# Point mutations in a minibinder against a cytochrome P460 family protein

The target is a cytochrome P460 family protein from Roseimicrobium sp. ORNL1.

Target sequence: MVRQDSQAQDAASQPDAGAGTKTPVVDAAKTNQPEDAAVFVTEIPAGYRDWKLISVAREEGSIDDIRAVLGNDIAIKAYREGTLPFPDGAIIARLAWSLIPSEENNRAFGKEQSHVAGAPKNGVQFMVKDSKKYAATGGWGYGQFENGSGKTVERAKLATCFACHEAIQSRDYVFTHYAH

Starting binder sequence: SKGVTFEKFAKALRKVLKYNKEDLKKVKEGKMSPEDLGMQIQQSLSGFDRIIYLIKSPEEKKKARKLLEEVLKEEPELMKVLEEFIKKEKEEQR

Backbone model:
Amino acid sequence: MVRQDSQAQDAASQPDAGAGTKTPVVDAAKTNQPEDAAVFVTEIPAGYRDWKLISVAREEGSIDDIRAVLGNDIAIKAYREGTLPFPDGAIIARLAWSLIPSEENNRAFGKEQSHVAGAPKNGVQFMVKDSKKYAATGGWGYGQFENGSGKTVERAKLATCFACHEAIQSRDYVFTHYAH
Amino acid sequence: SKGVTFEKFAKALRKVLKYNKEDLKKVKEGKMSPEDLGMQIQQSLSGFDRIIYLIKSPEEKKKARKLLEEVLKEEPELMKVLEEFIKKEKEEQR
Repeated sequence: MVRQDSQAQDAASQPDAGAGTKTPVVDAAKTNQPEDAAVFVTEIPAGYRDWKLISVAREEGSIDDIRAVLGNDIAIKAYREGTLPFPDGAIIARLAWSLIPSEENNRAFGKEQSHVAGAPKNGVQFMVKDSKKYAATGGWGYGQFENGSGKTVERAKLATCFACHEAIQSRDYVFTHYAH
Repeated sequence: SKGVTFEKFAKALRKVLKYNKEDLKKVKEGKMSPEDLGMQIQQSLSGFDRIIYLIKSPEEKKKARKLLEEVLKEEPELMKVLEEFIKKEKEEQR
């Protein structure tokens, strides 16, 4: 049985033509940013856990995670070759975890020297290159998903991603380097 | 373009501050959790540090760092949300 999604038509919508007294013109010093019309990544890209490693990093301080950046084949090739801009179809994923002592390894070593990834932390983030679909945000779609539930975060949070990444347009909006 | 500059940093800071202040309103209205805003602020500050690092001019880098510090001093409510988030997160890791 084929399920059909019906498109609701809003037949009650109509422009409201003002007919009253003129109002003063308000100076709308608006910050109409390109990202206000942006489309974001709202579904987790399939198979990302099988992608290749781009880099790892420890982020101390308030972030306090250990993280891995993965890329699909298109992203990996671009990183290794130094291709900028990244080609359409490139996808970059960032996974992060708390960093905790390894009880097992420390016991085996007889001293406190080993740490491992603990619980997933700080969400899973994606950048998806599609110069047409994501034109409003520099050709990159941004997504962030909650650990565990996998639910997408609020759109407002995703708008701040581009605001920061826009400052590094010269690197095609990408902060990370390939770890050799 | 000219790479990463003070002007590009200042634009990023202005945009992110606008969004964070809009979200602070949502938190006050009960439409967004303080934890979500705290995480957003934390990620924003990390992004700013990375942008400032990439500015090649030492003079512009210093100017950008100073501007960030001044803005943070002017936004005590946002910083309080961040501080409460960090405190709560550390307690949950124990």

However plausible, all structures and binding effects described here are computed, not measured.

## Mutant 1

Mutating K to D at position 8, in binder helix 1, leaves predicted affinity essentially unchanged. Either side chain rests against target A167, suggesting that this contact needs no particular charge. The binder shifts and loses contacts with target I168 and C164. The starting design remains the template for the next mutation.

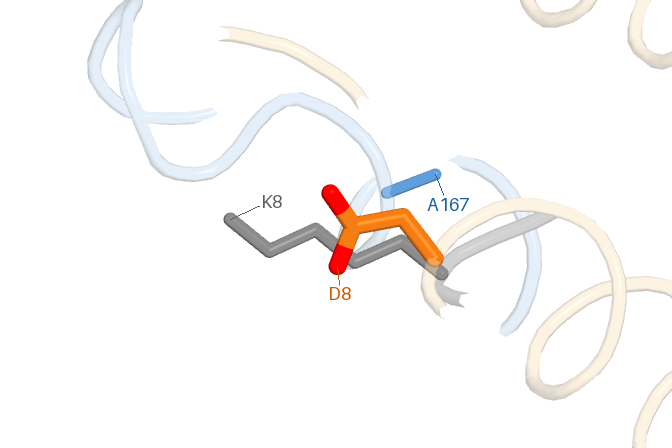
K (gray) to D (orange) at binder position 8, with target A167 in blue. Here and below, any dashes link polar atoms that lie close in one sampled model; the text follows the consensus of the predictions, so the two can differ.

## Mutant 2

With L to A at position 54, in helix 2, the mutant is expected to be a stronger binder. Leucine lies against target R171 and F175, whereas alanine only grazes target I168. Lost contacts do not explain the gain, although a smaller side chain may let the binder settle more favorably. This mutant becomes the template.

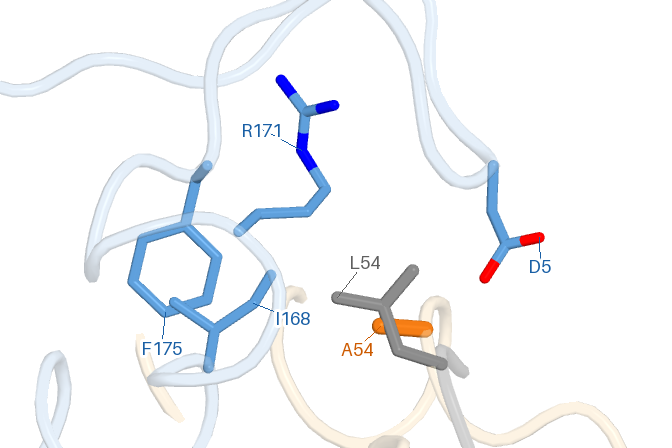
L to A at position 54, with target I168, R171 and F175.

## Mutant 3

Changing D to W at position 23, in helix 1, increases predicted affinity. Aspartate has no stable partner, while tryptophan, in a shifted pose, reaches target A156 and K157. Its broad ring probably covers the alanine methyl group and the hydrocarbon part of the lysine. The mutation is carried forward.

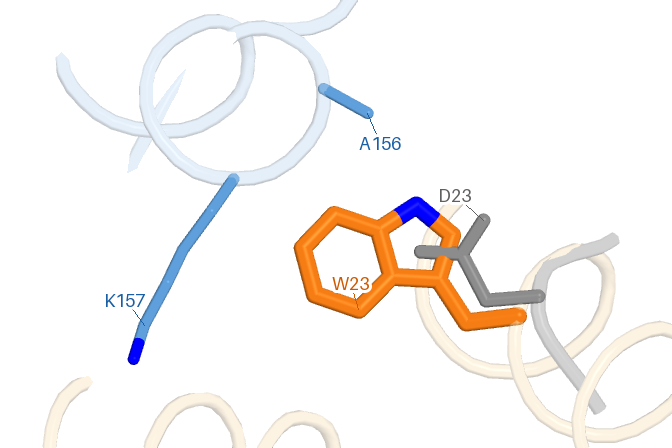
D to W at position 23, with target A156 and K157.

## Mutant 4

The mutation S to Y at position 44, in helix 2, makes the design far less likely to bind, by the model. Neither residue holds a target contact, and the binder moves, gaining a salt bridge from its K15 to target E35. These contacts leave the decline unexplained. The template keeps serine.

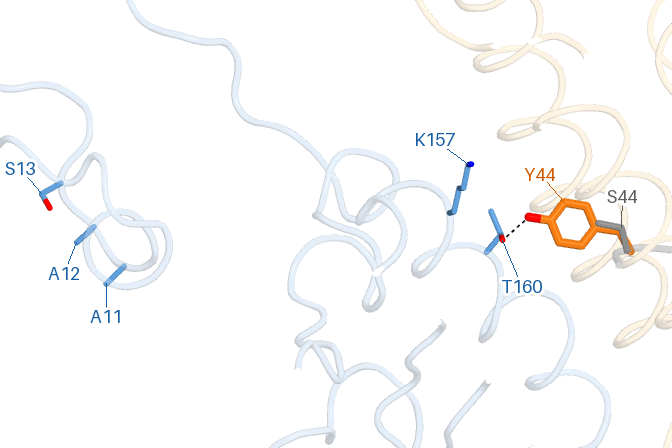
S to Y at position 44, with target residues including K157 and T160.

## Mutant 5

After Q to R at position 93, in helix 4, predicted affinity stays about level. Glutamine's contact with target S98 gives way to a salt bridge with target D64 and a hydrogen bond to the backbone of target L99. The cost of shedding water may offset these polar bonds. Glutamine is retained.

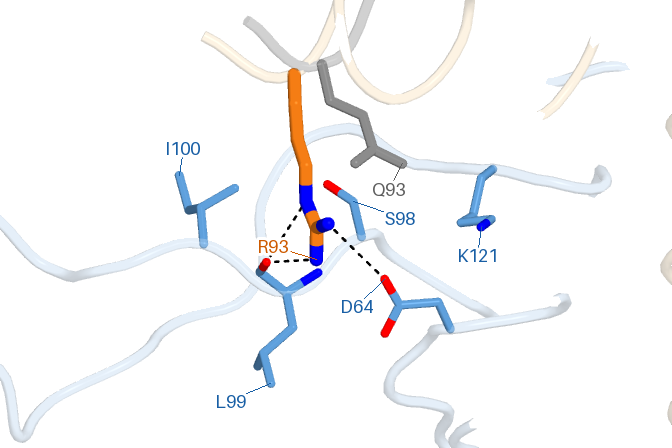
Q to R at position 93, with target D64, S98 and L99.

## Mutant 6

Changing S to R at position 46, in helix 2, sharply decreases predicted affinity. Arginine keeps serine's contact with target I63 and pairs with target E59, but approaches the positive target R67. The pose shifts, and binder E89 loses its salt bridge to target K121. Repulsion and this loss plausibly outweigh the new pairing, and the mutation is dropped.

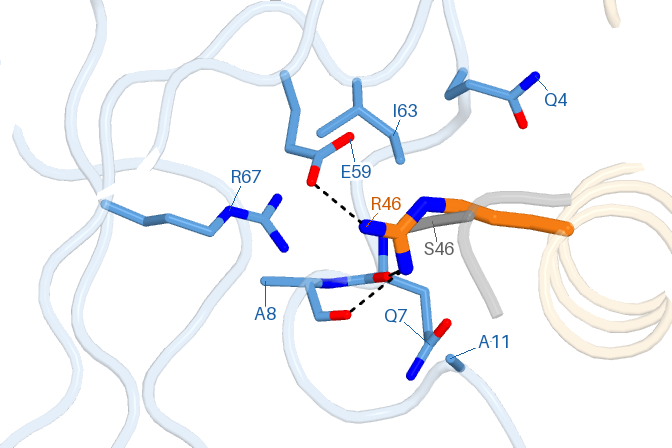
S to R at position 46, with target E59, I63 and R67.

## Mutant 7

The mutant with Q to N at position 43, in helix 2, is expected to be a weaker binder. Glutamine brushes target N122, Q125, Q144 and K157, while asparagine, in an altered pose, hydrogen bonds to target R3. The shorter amide may be unable to reach the original neighbors. The template stands.

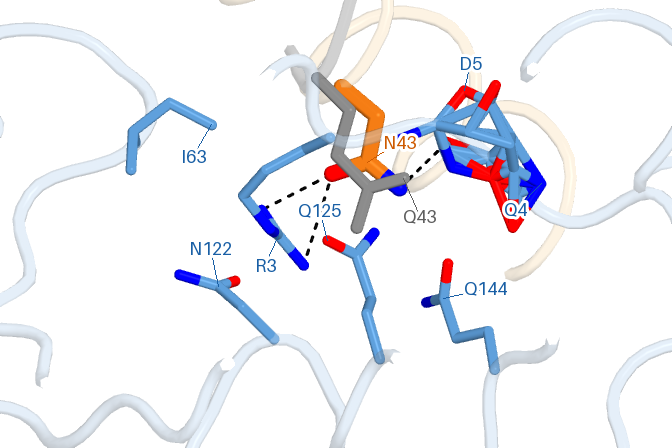
Q to N at position 43, with target R3, N122, Q125 and Q144.

## Mutant 8

With E to F at position 89, in helix 4, binding is much less likely, by the model. The salt bridge to target K121 disappears, and the ring merely skims target S62, D64 and K121. A new hydrogen bond from binder Q42 to target S62 apparently cannot compensate. Glutamate stays.

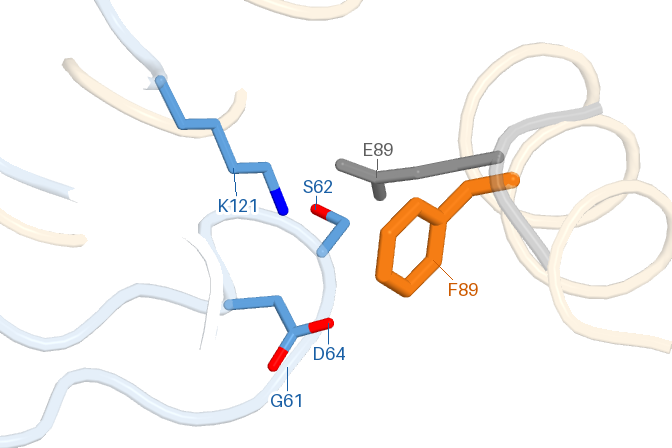
E to F at position 89, with target S62, D64 and K121 and the old binder overlaid on the new pose.

## Mutant 9

Mutating K to F at position 8, in helix 1, is expected to give a far weaker binder. Lysine touches target A167, but the mutant cannot be placed reliably, so its contacts are unknown. Since aspartate is tolerated in the starting design, this position may prefer polar side chains to a hydrophobic ring. Lysine is kept.

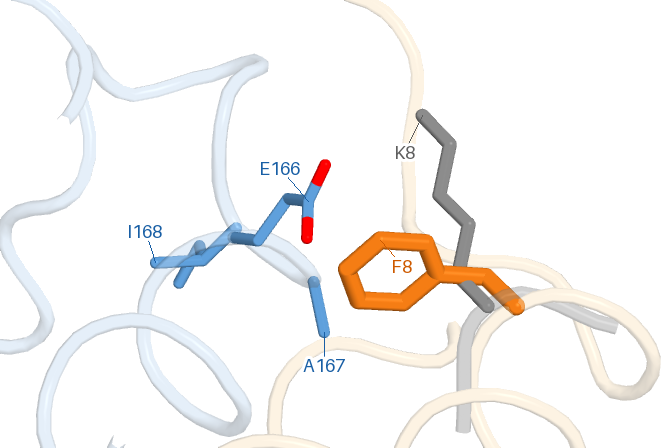
K to F at position 8, overlaid on the template's pose, with target E166, A167 and I168.

## Mutant 10

For D to S at position 49, in helix 2, predicted affinity decreases. The pose changes, yet neither side chain engages the target consistently, so the contacts offer no explanation. The template is unchanged.

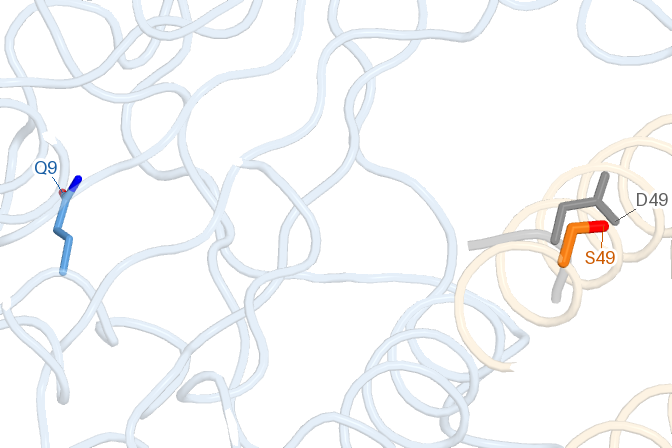
D to S at position 49, with target Q9.

## Mutant 11

The mutation Q to Y at position 40, in helix 2, makes the design more likely to bind, by the model. Tyrosine gives up glutamine's hydrogen bond to target T160, keeps contact with target K157 and adds target E154. As the binder shifts, its Y19 meets target A156, and its W23 and Q43 hydrogen bond to target E154 and K157, respectively. The benefit probably reflects a better fit across this patch. This mutant is the new template.

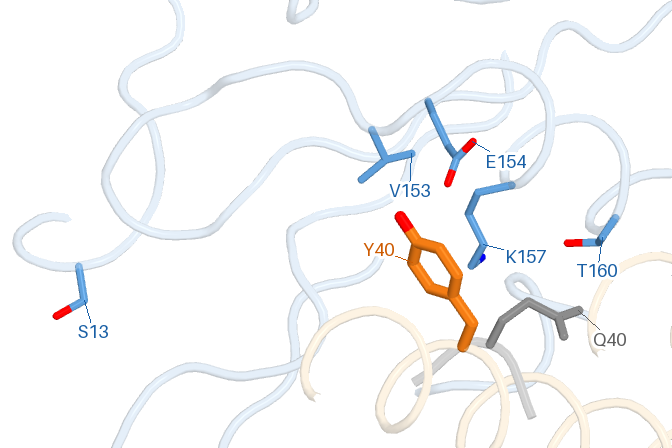
Q to Y at position 40, with target E154, K157 and T160.

## Mutant 12

Changing E to W at position 89, in helix 4, decreases predicted affinity. Tryptophan leans on target K121 without forming glutamate's salt bridge, and binder Q42 loses its hydrogen bond to the backbone of target S62. Aromatic contact seems a poor substitute for charge pairing here, and glutamate remains.

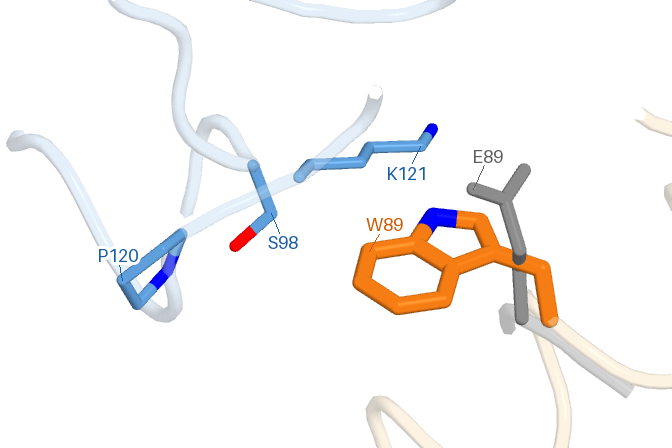
E to W at position 89, with target S98, P120 and K121.

## Mutant 13

With W to Q at position 23, in helix 1, a weaker binder is expected. Tryptophan hydrogen bonds to target E154 and also covers target A156, K157 and T160, whereas glutamine scarcely reaches E154. Binder Y19 also loses contact with target A159. Like the original aspartate, glutamine probably offers too little surface. The template retains tryptophan.

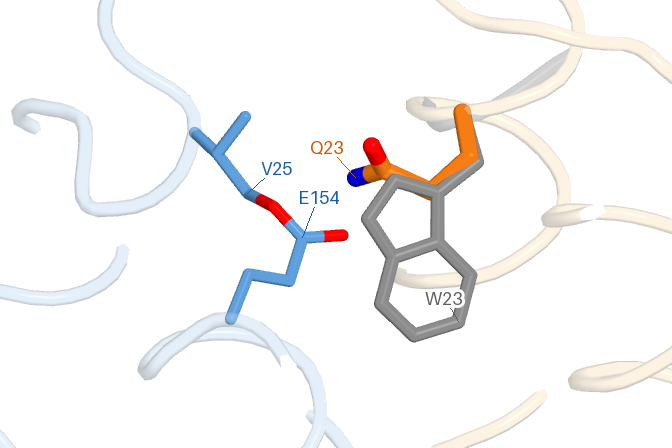
W to Q at position 23, with target V25 and E154 and the old binder overlaid on the new pose.

## Mutant 14

After E to K at position 89, in helix 4, predicted affinity decreases steeply. The salt bridge to target K121 is lost and no lasting contact replaces it, perhaps because the lysines repel. Together with the aromatic mutants, this suggests that negative charge matters here. The mutation is discarded.

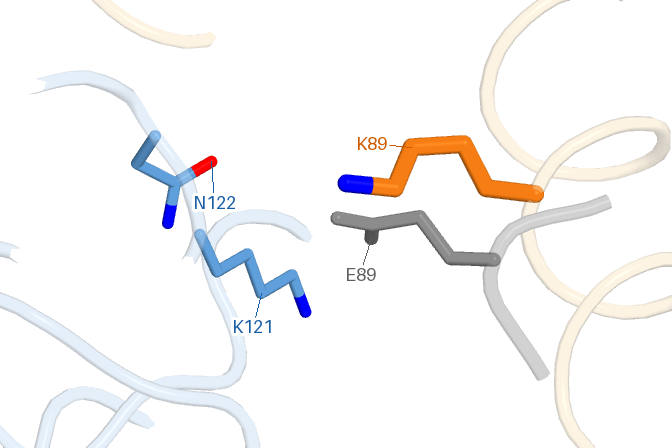
E to K at position 89, with target K121 and N122.

## Mutant 15

Mutating K to E at position 2, in the binder's N-terminal loop, leaves the design about as likely to bind, by the model. Lysine has no persistent partner and glutamate only brushes target S170, so the position appears peripheral. The template stays as it is.

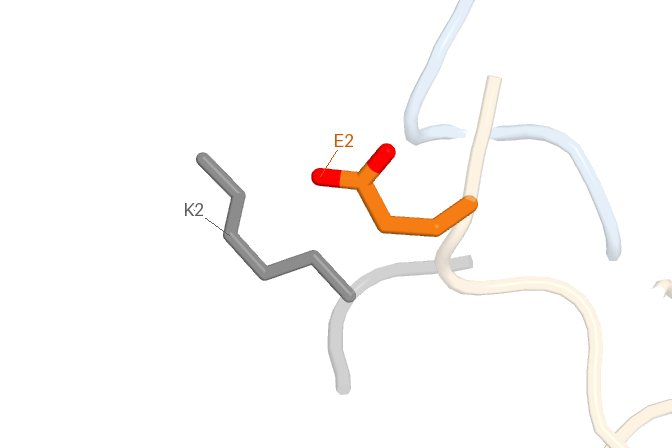
K to E at position 2, with the old binder overlaid on the new pose and no target residue near enough to draw.

## Final design and target preferences

The best design combines L to A at position 54, D to W at position 23 and Q to Y at position 40. It is expected to be a much stronger binder than the starting design, and its interface is predicted with confidence.

Final binder sequence: SKGVTFEKFAKALRKVLKYNKEWLKKVKEGKMSPEDLGMYIQQSLSGFDRIIYAIKSPEEKKKARKLLEEVLKEEPELMKVLEEFIKKEKEEQR

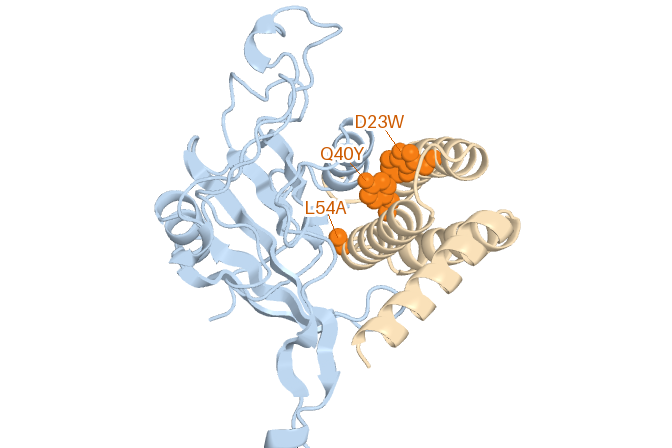
The final complex, with the target pale blue, the binder pale orange and the mutated side chains as orange spheres.

The predictions favor large aromatic residues at binder positions 23 and 40, which join binder Y19 over the target stretch from E154 to T160. They also favor a small alanine at position 54, glutamine over asparagine at 43, and glutamate at 89 opposite target K121. Binder V4, F48 and I51 supply nonpolar contacts across target C164, A167, I168 and F175, although no mutant tests them.

By the model, the changes to avoid are aromatic or positive residues at binder position 89, arginine at 46 beside target R67, phenylalanine at 8 and smaller polar residues at 23. Tyrosine at 44 and serine at 49 are also disfavored, even though neither position makes a stable contact with the target.